# Changing a helical minibinder against a CDC48 N-terminal subdomain

The starting design was a helical minibinder of 81 residues, and modelling could not place it confidently on its target, a CDC48 N-terminal subdomain domain-containing protein from Thermofilum. Every structure, and every gain, loss or tie described here, was computed rather than measured.

Target sequence: MAMQRKERRLRLRWREEVPAGKAFMHPDTMNELSISSDIEVVIAGKKKLYFTAMPNESVPRGEVWCNTDELKSNGVADNSIATIRAKRVE

Starting design: SNETYIQYQRMINELFRVFRQAKKSGISAKSLEKLLKELAEYKKELKSMPDEELRKAFMAWVKHLRKVIKKRMKKAKKKQQ

This is the structural model for those sequences.
Amino acid sequence: MAMQRKERRLRLRWREEVPAGKAFMHPDTMNELSISSDIEVVIAGKKKLYFTAMPNESVPRGEVWCNTDELKSNGVADNSIATIRAKRVE
Amino acid sequence: SNETYIQYQRMINELFRVFRQAKKSGISAKSLEKLLKELAEYKKELKSMPDEELRKAFMAWVKHLRKVIKKRMKKAKKKQQ
Repeated sequence: MAMQRKERRLRLRWREEVPAGKAFMHPDTMNELSISSDIEVVIAGKKKLYFTAMPNESVPRGEVWCNTDELKSNGVADNSIATIRAKRVE
Repeated sequence: SNETYIQYQRMINELFRVFRQAKKSGISAKSLEKLLKELAEYKKELKSMPDEELRKAFMAWVKHLRKVIKKRMKKAKKKQQ
């Protein structure tokens, strides 16, 4: 079935400037992963978080910037490695 | 289009700059008020943005930055009293 999503392991960063529910990503990374809006973030292979990705050229291509308090409340440490992919459209 | 992308990237850069300025050590309440005025102007600009999803995302970001700045203003005003 052609439901396989492009994905990449990226580093999550605690950033106070990011609003809850959003994530900042480099636009090139978003394009390479076919991300236009919502993303699924999979941590430790089981925990799944969902954000609306916003393009921001200041974000390193290997990182995804997330709200500090939101990641903390979900038990996600700064610099955690996660699998990033477009949110499934069903 | 390239012009639309450049305009959106400019807004991202300006909002990021506002955040960095708001977090500077020793920033005065007066300087923070100036940043709130800048955010109000960006909010007006965003109302004319045609892409609804991006407009909502930027509006949410502006709302977030206002909260950050207002929290800092309370601390700055208490230190001056």

Each round changed the running best, initially the starting design, and was compared with it. Residues belong to the binder unless marked as the target's.

## Round 1: Trp61 to Ser

Changing Trp61 to Ser in helix 3 was predicted to diminish binding. A large aromatic ring gave way to a small polar group, but neither design had a reliable pose to explain the loss. The change was dropped.

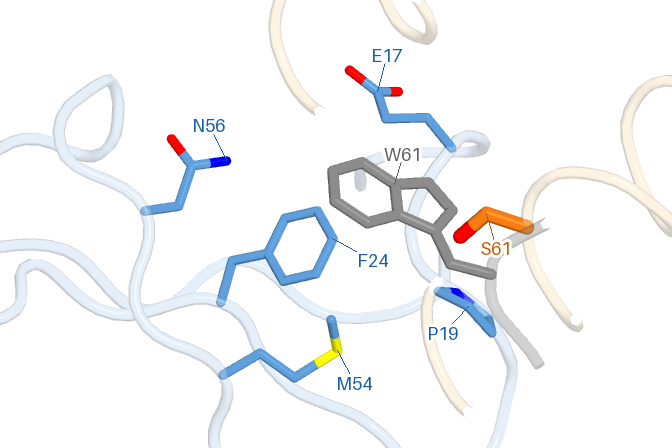
Trp61 to Ser near target Glu17, Pro19 and Phe24, with the old side chain gray, the new one orange and target residues blue. Here and below, any dashes link polar atoms that lie close in one sampled model; some don't hold up in repeat predictions, and the text doesn't count them.

## Round 2: Ile12 to Tyr, Phe58 to Tyr and His64 to Leu

These changes, the first in helix 1 and the others in helix 3, together scored below the starting design. The pose remained uncertain and no single change could be blamed. None was kept.

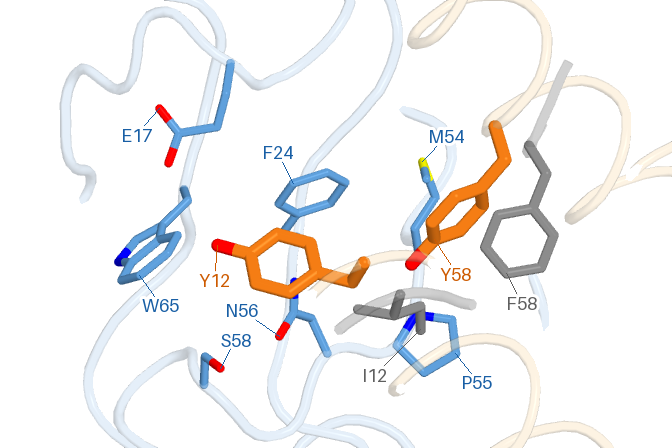
Ile12 to Tyr and Phe58 to Tyr, with target residues including Phe24, Met54 and Asn56.

## Round 3: Lys23 to Met

With Lys23 changed to Met, the design was predicted to bind more weakly. Helix 1 lost a positive charge, though there were no dependable contacts to interpret. Lys23 stayed.

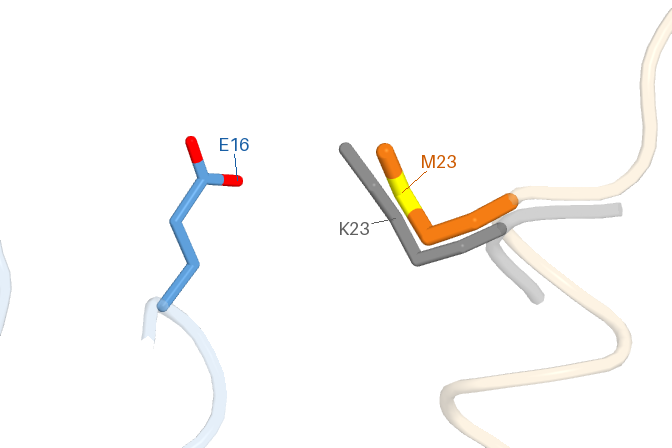
Lys23 to Met, with target Glu16.

## Round 4: Phe16 to Leu, Phe19 to Trp and Glu53 to Lys

This combination scored about level with the starting design. Resizing two hydrophobic side chains in helix 1 and reversing a charge in helix 3 left the pose unresolved, and the changes were set aside.

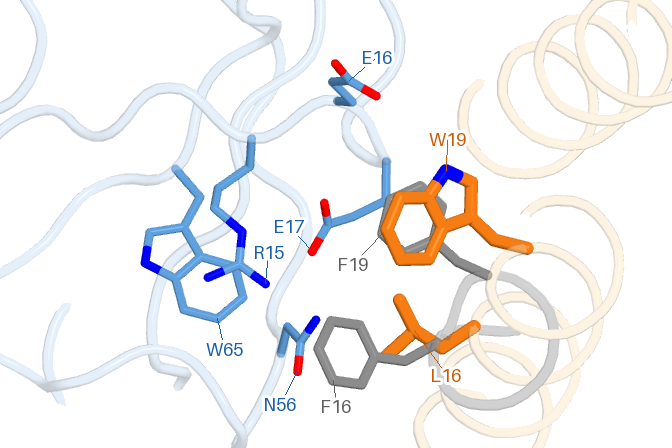
Phe16 to Leu and Phe19 to Trp, with target residues including Arg15, Glu16 and Glu17.

## Round 5: Ala57 to Tyr

Ala57 to Tyr in helix 3 was predicted to boost binding greatly. A confident pose emerged, with the new ring resting against target Met54. Methionine's flexible, nonpolar side chain suits aromatic partners, and tyrosine probably offered a surface that alanine was too small to provide. This became the running best.

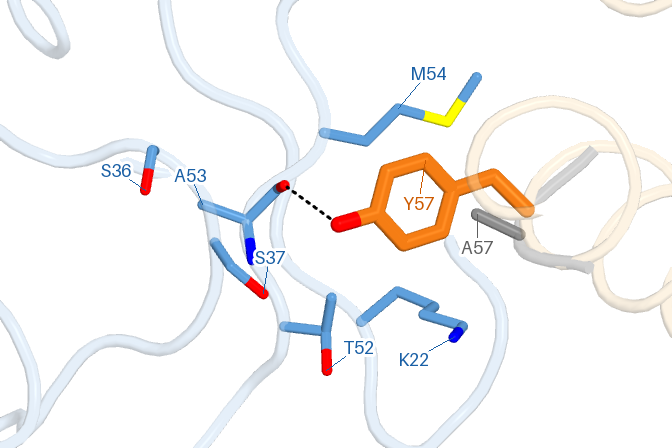
Ala57 to Tyr, with target residues including Lys22 and Met54.

## Round 6: Gln9 to Tyr, Ile12 to Thr and Phe19 to Arg

The design with these three helix 1 changes scored far below the running best. Previously, Gln9 had grazed target Glu57, Ile12 had leaned on target Asn56, and Phe19 had covered target Glu16 and Glu17. Afterwards no pose was dependable. Lost nonpolar packing may have contributed, but the effects could not be separated. All three were discarded.

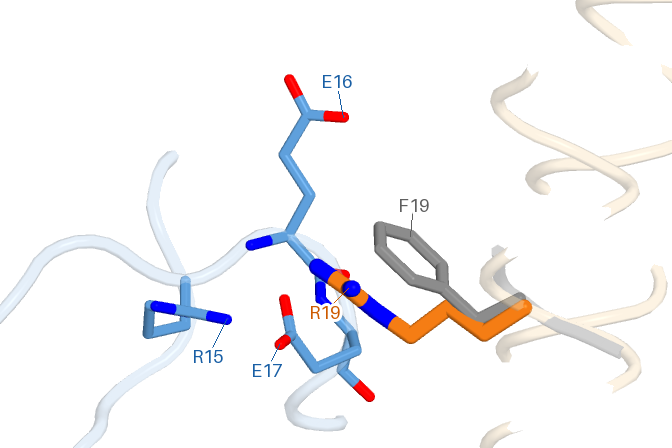
Phe19 to Arg, with the variant laid onto the earlier pose beside target Arg15, Glu16 and Glu17.

## Round 7: Lys78 to Ala

Lys78 to Ala left predicted binding essentially unchanged. Neither residue, late in helix 3, held a lasting contact with the target. Elsewhere, Tyr8 gained a hydrogen bond to the backbone of target Asn56 and Tyr57 reached target Phe24, without evident benefit. Lys78 was retained.

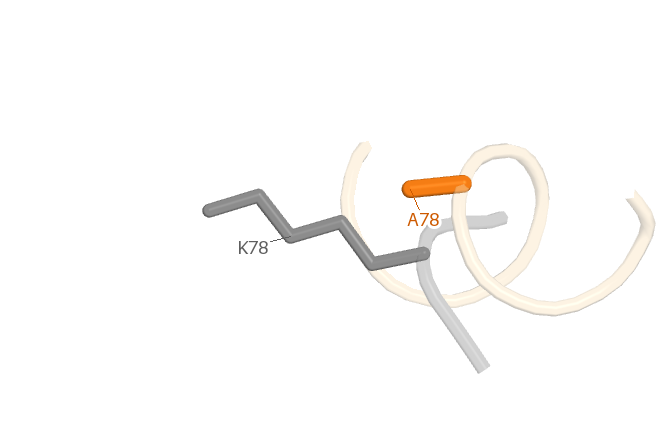
Lys78 to Ala, with no target residue close enough to draw.

## Round 8: Phe58 to Val

Changing Phe58 to Val was predicted to weaken binding sharply. This helix 3 phenylalanine had made no steady target contact, while valine brushed target Met54 and Gln9 gained packing on target Glu57. The contacts did not explain the loss; the ring may have supported the binder's own fold. Phe58 stayed.

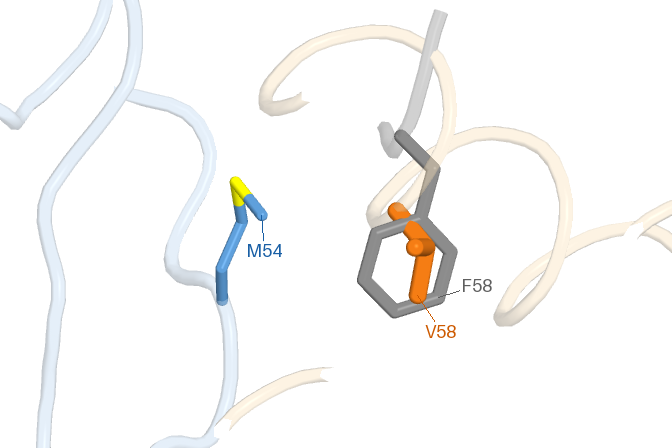
Phe58 to Val, with target Met54.

## Round 9: Ala60 to Glu

With Ala60 changed to Glu in helix 3, the design was predicted to bind more tightly. Alanine had lightly touched target Pro19 and Lys22, and glutamate added a glancing contact with target Ala20. Attraction to the positive target Lys22 was a plausible reason, although no salt bridge appeared. Glu60 joined the running best.

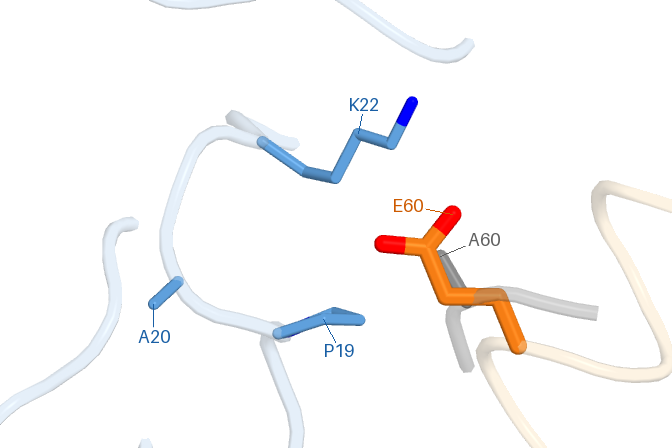
Ala60 to Glu, with target Pro19, Ala20 and Lys22.

## Round 10: Asn13 to Asp, Phe16 to Gln and Tyr57 to Met

Together these changes scored far below the running best. In helix 1, Asn13 had hydrogen-bonded to target Asn56 and Ser58, whereas aspartate, whose side chain cannot donate such bonds, lost contact. Phe16 had packed against target Glu16 and Glu17; glutamine only skimmed target Asn56 and Trp65. Met57 preserved helix 3's contact with target Met54.

The pose also shifted, with Tyr8 replacing Tyr5 against target Pro55. Blame could not be divided, and the set was dropped.

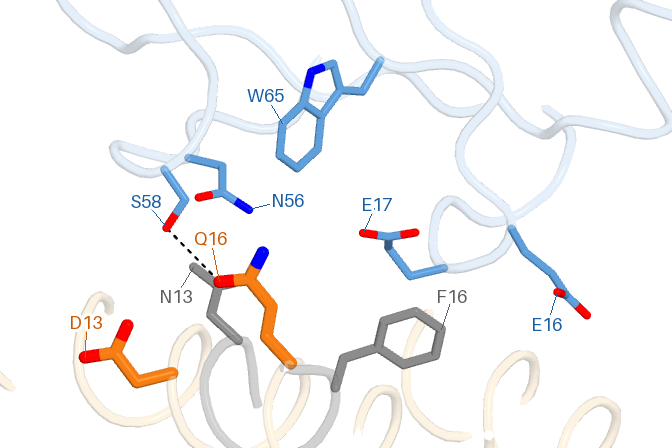
Phe16 to Gln and Asn13 to Asp, with target Glu16, Glu17, Asn56, Ser58 and Trp65.

## Round 11: Ile6 to Arg, Lys24 to Arg and Trp61 to Val

This trio was predicted to boost binding. In helix 1, position 6 still barely reached target Glu57 and position 24 stayed clear of the target. Trp61 had packed against target Pro19 and Phe24 and hydrogen-bonded to the backbone of target Glu17, while valine merely grazed target Pro19.

Phe16 now met target Phe24 instead of target Glu16, and Arg20 settled against target Glu17 and Trp65. Gln9 lost a backbone hydrogen bond to target Glu57, and Leu65 left target Glu17. The repacking may have helped, but no single change earned the credit, and round 1 argued against smallness at position 61 being enough. All three were carried forward.

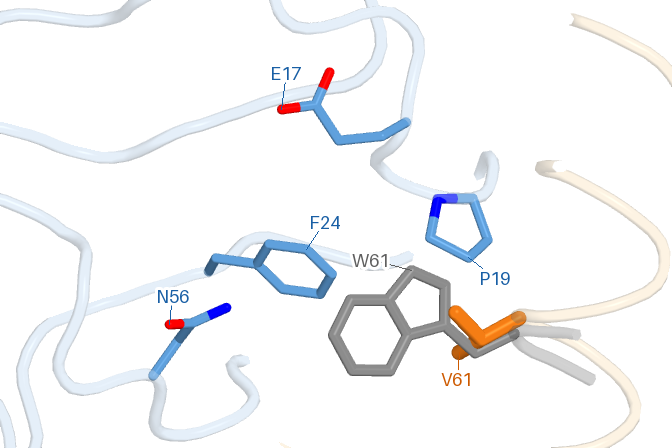
Trp61 to Val, with target Glu17, Pro19, Phe24 and Asn56.

## Round 12: Lys56 to Asn

Lys56 to Asn scored about the same as the running best. Neither side chain at this helix 3 position engaged the target steadily, which probably made the charge dispensable. The change was not adopted.

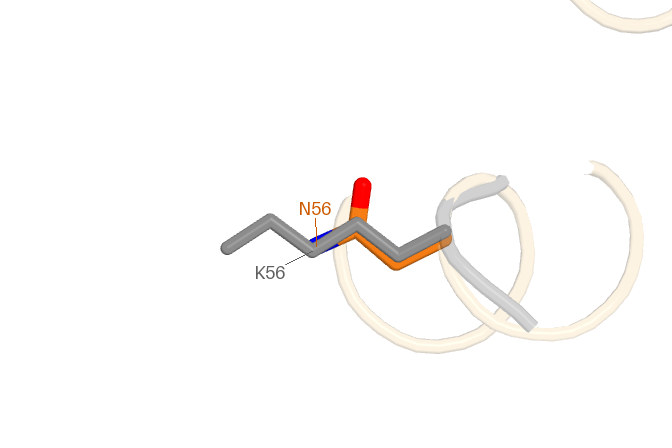
Lys56 to Asn, with no target residue within drawing range.

## Round 13: Tyr5 to Phe, Lys74 to Ala and Lys78 to Ala

This variant was predicted to bind more weakly. Tyr5 in helix 1 had packed against target Met54 and Pro55 and hydrogen-bonded to that proline's backbone. Phenylalanine kept only the proline packing. Positions 74 and 78 in helix 3 had no steady target contacts before or after, making position 5 the likeliest cause. None was kept.

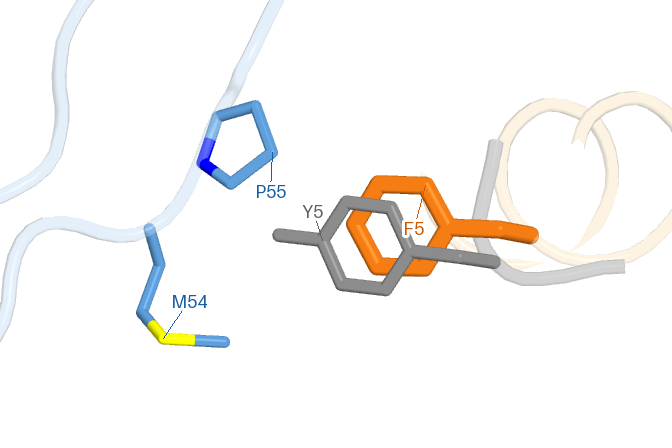
Tyr5 to Phe, with target Met54 and Pro55.

## Round 14: Tyr5 to Gln

Tyr5 to Gln was predicted to diminish binding severely. Glutamine lost the hold on target Met54 and Pro55 and just touched target Pro27 as the pose shifted. Despite new packing by Tyr8, Phe19 and Glu60, both Gln9 and Asn13 lost their interactions with target Asn56, and Arg10 lost its salt bridge to target Glu57. Polarity alone apparently could not replace the ring, so Tyr5 remained.

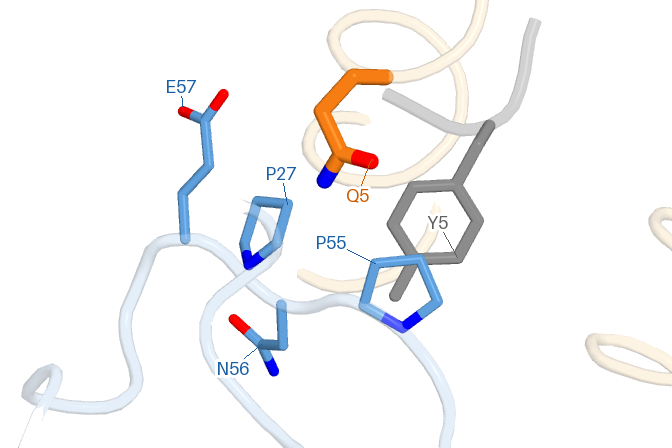
Tyr5 to Gln, with the old binder laid onto the new pose beside target Pro27, Pro55, Asn56 and Glu57.

## Round 15: Tyr5 to Phe

On its own, Tyr5 to Phe scored below the running best. The ring still lay against target Pro55, but the hydrogen bond and the packing on target Met54 disappeared. New salt bridges, from Arg6 to target Glu57 and Glu60 to target Lys22, did not compensate. This isolated the value of tyrosine's hydroxyl, and Tyr5 was kept.

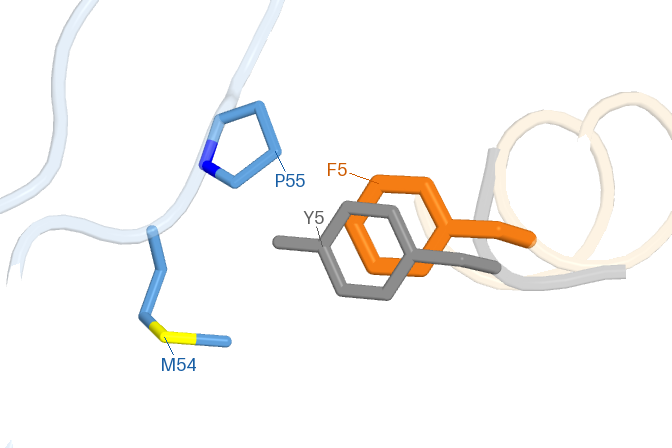
Tyr5 to Phe beside target Met54 and Pro55.

## Round 16: Ala76 to Val

Predicted binding held steady when Ala76 was changed to Val. This helix 3 site lay off the interface with either residue, so the extra bulk presumably had no target surface to meet. Ala76 stayed.

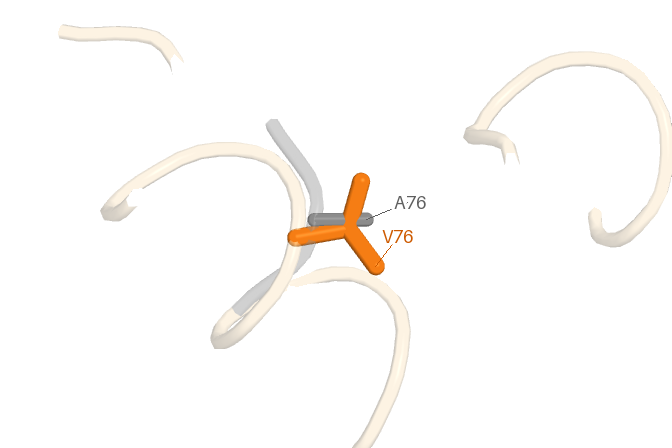
Ala76 to Val, with no target residue near enough to show.

## Round 17: Phe16 to Leu

The design with Phe16 changed to Leu was predicted to bind far more weakly. The helix 1 ring had packed against target Glu17 and Phe24, and with leucine no confident pose remained. This interface seemed to need a broad, flat side chain. The same change had been part of the tie in round 4, when there was no reliable pose to lose. It was discarded.

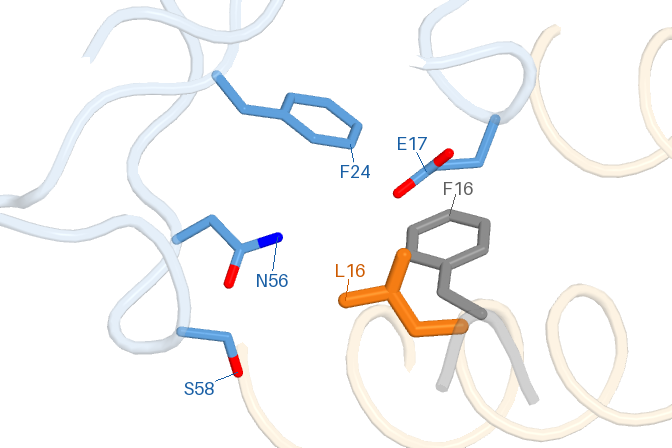
Phe16 to Leu, with target Glu17, Phe24, Asn56 and Ser58.

## Round 18: Gln9 to Glu

Gln9 to Glu in helix 1 scored far below the running best. Glutamine had packed against target Asn56; glutamate packed against, and hydrogen-bonded to the backbones of, both target Asn56 and Glu57. However, it placed a negative charge beside target Glu57, and the salt bridges from Arg10 to target Glu57 and Arg20 to target Glu17 vanished. These costs probably outweighed the new contacts, including a bridge from Glu60 to target Lys22. Gln9 was retained.

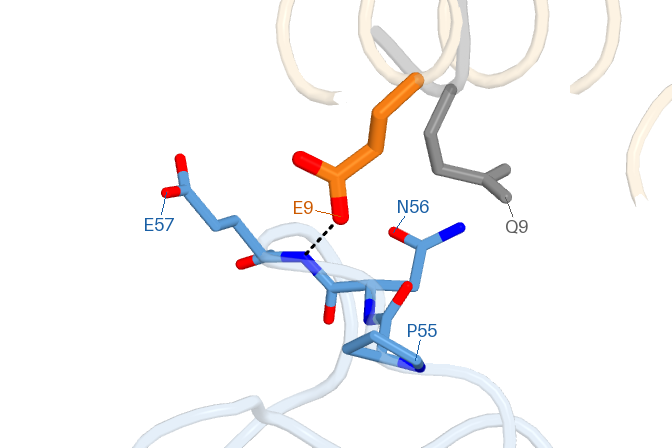
Gln9 to Glu, with target Pro55, Asn56 and Glu57.

## Round 19: Tyr5 to Ile

A large drop in predicted binding followed the change of Tyr5 to Ile. Lacking both ring and hydroxyl, isoleucine lost hold of target Met54 and Pro55, and Arg6 replaced Arg10 in bridging to target Glu57. Hydrophobicity alone appeared insufficient, and the change was dropped.

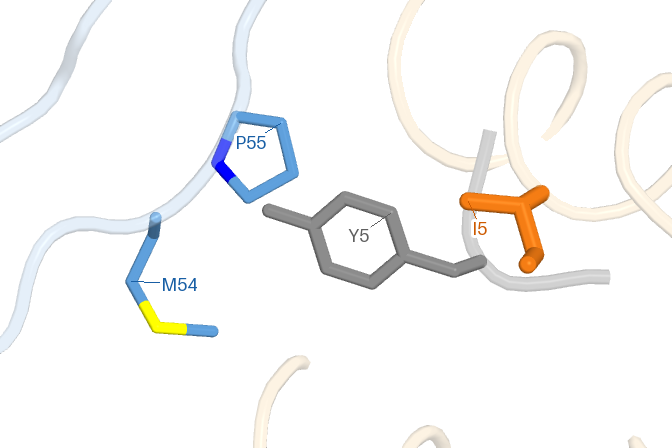
Tyr5 to Ile, with target Met54 and Pro55.

## The final design and what the target wants

The overall best came from round 11 and carried Ile6 to Arg, Lys24 to Arg, Ala57 to Tyr, Ala60 to Glu and Trp61 to Val. It had a confidently modelled interface and was predicted to bind far more tightly than the start.

Final design: SNETYRQYQRMINELFRVFRQAKRSGISAKSLEKLLKELAEYKKELKSMPDEELRKYFMEVVKHLRKVIKKRMKKAKKKQQ

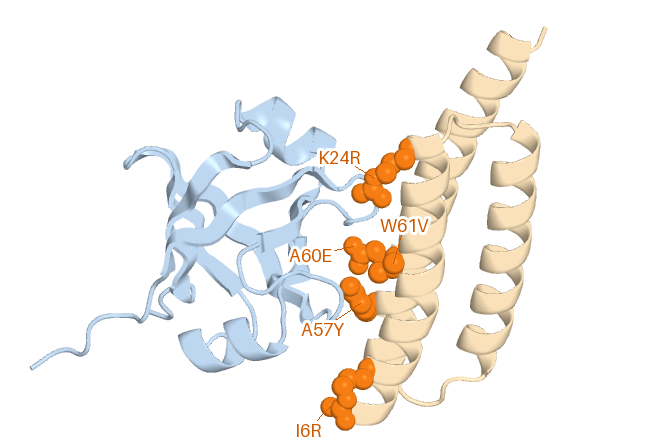
The whole final complex, with the target pale blue, the binder pale orange and side chains differing from the start as orange spheres.

The predictions favored three aromatic anchors: Tyr57 on target Met54, Phe16 on target Glu17 and Phe24, and Tyr5 on target Met54 and Pro55, where both ring and hydroxyl seemed to matter. Around target Asn56 and Ser58 they favored neutral amides, Gln9 for packing and Asn13 for hydrogen bonds.

Positive side chains met the target's acidic loops in the final model, though most were never tested singly. Arg10 paired with target Glu57, Arg20 with target Glu17 despite nearby target Arg15, and Lys23 and Arg72 with target Glu16. His64 hydrogen-bonded to the backbone of target Glu16 and Val18, and Val68 packed against target Glu16. A negative charge was favored at position 60, near target Lys22.

The predictions disfavored an acid at position 9 beside target Glu57, the loss of the rings at positions 5 and 16, and shrinking Phe58, even though that residue had made no steady contact with the target.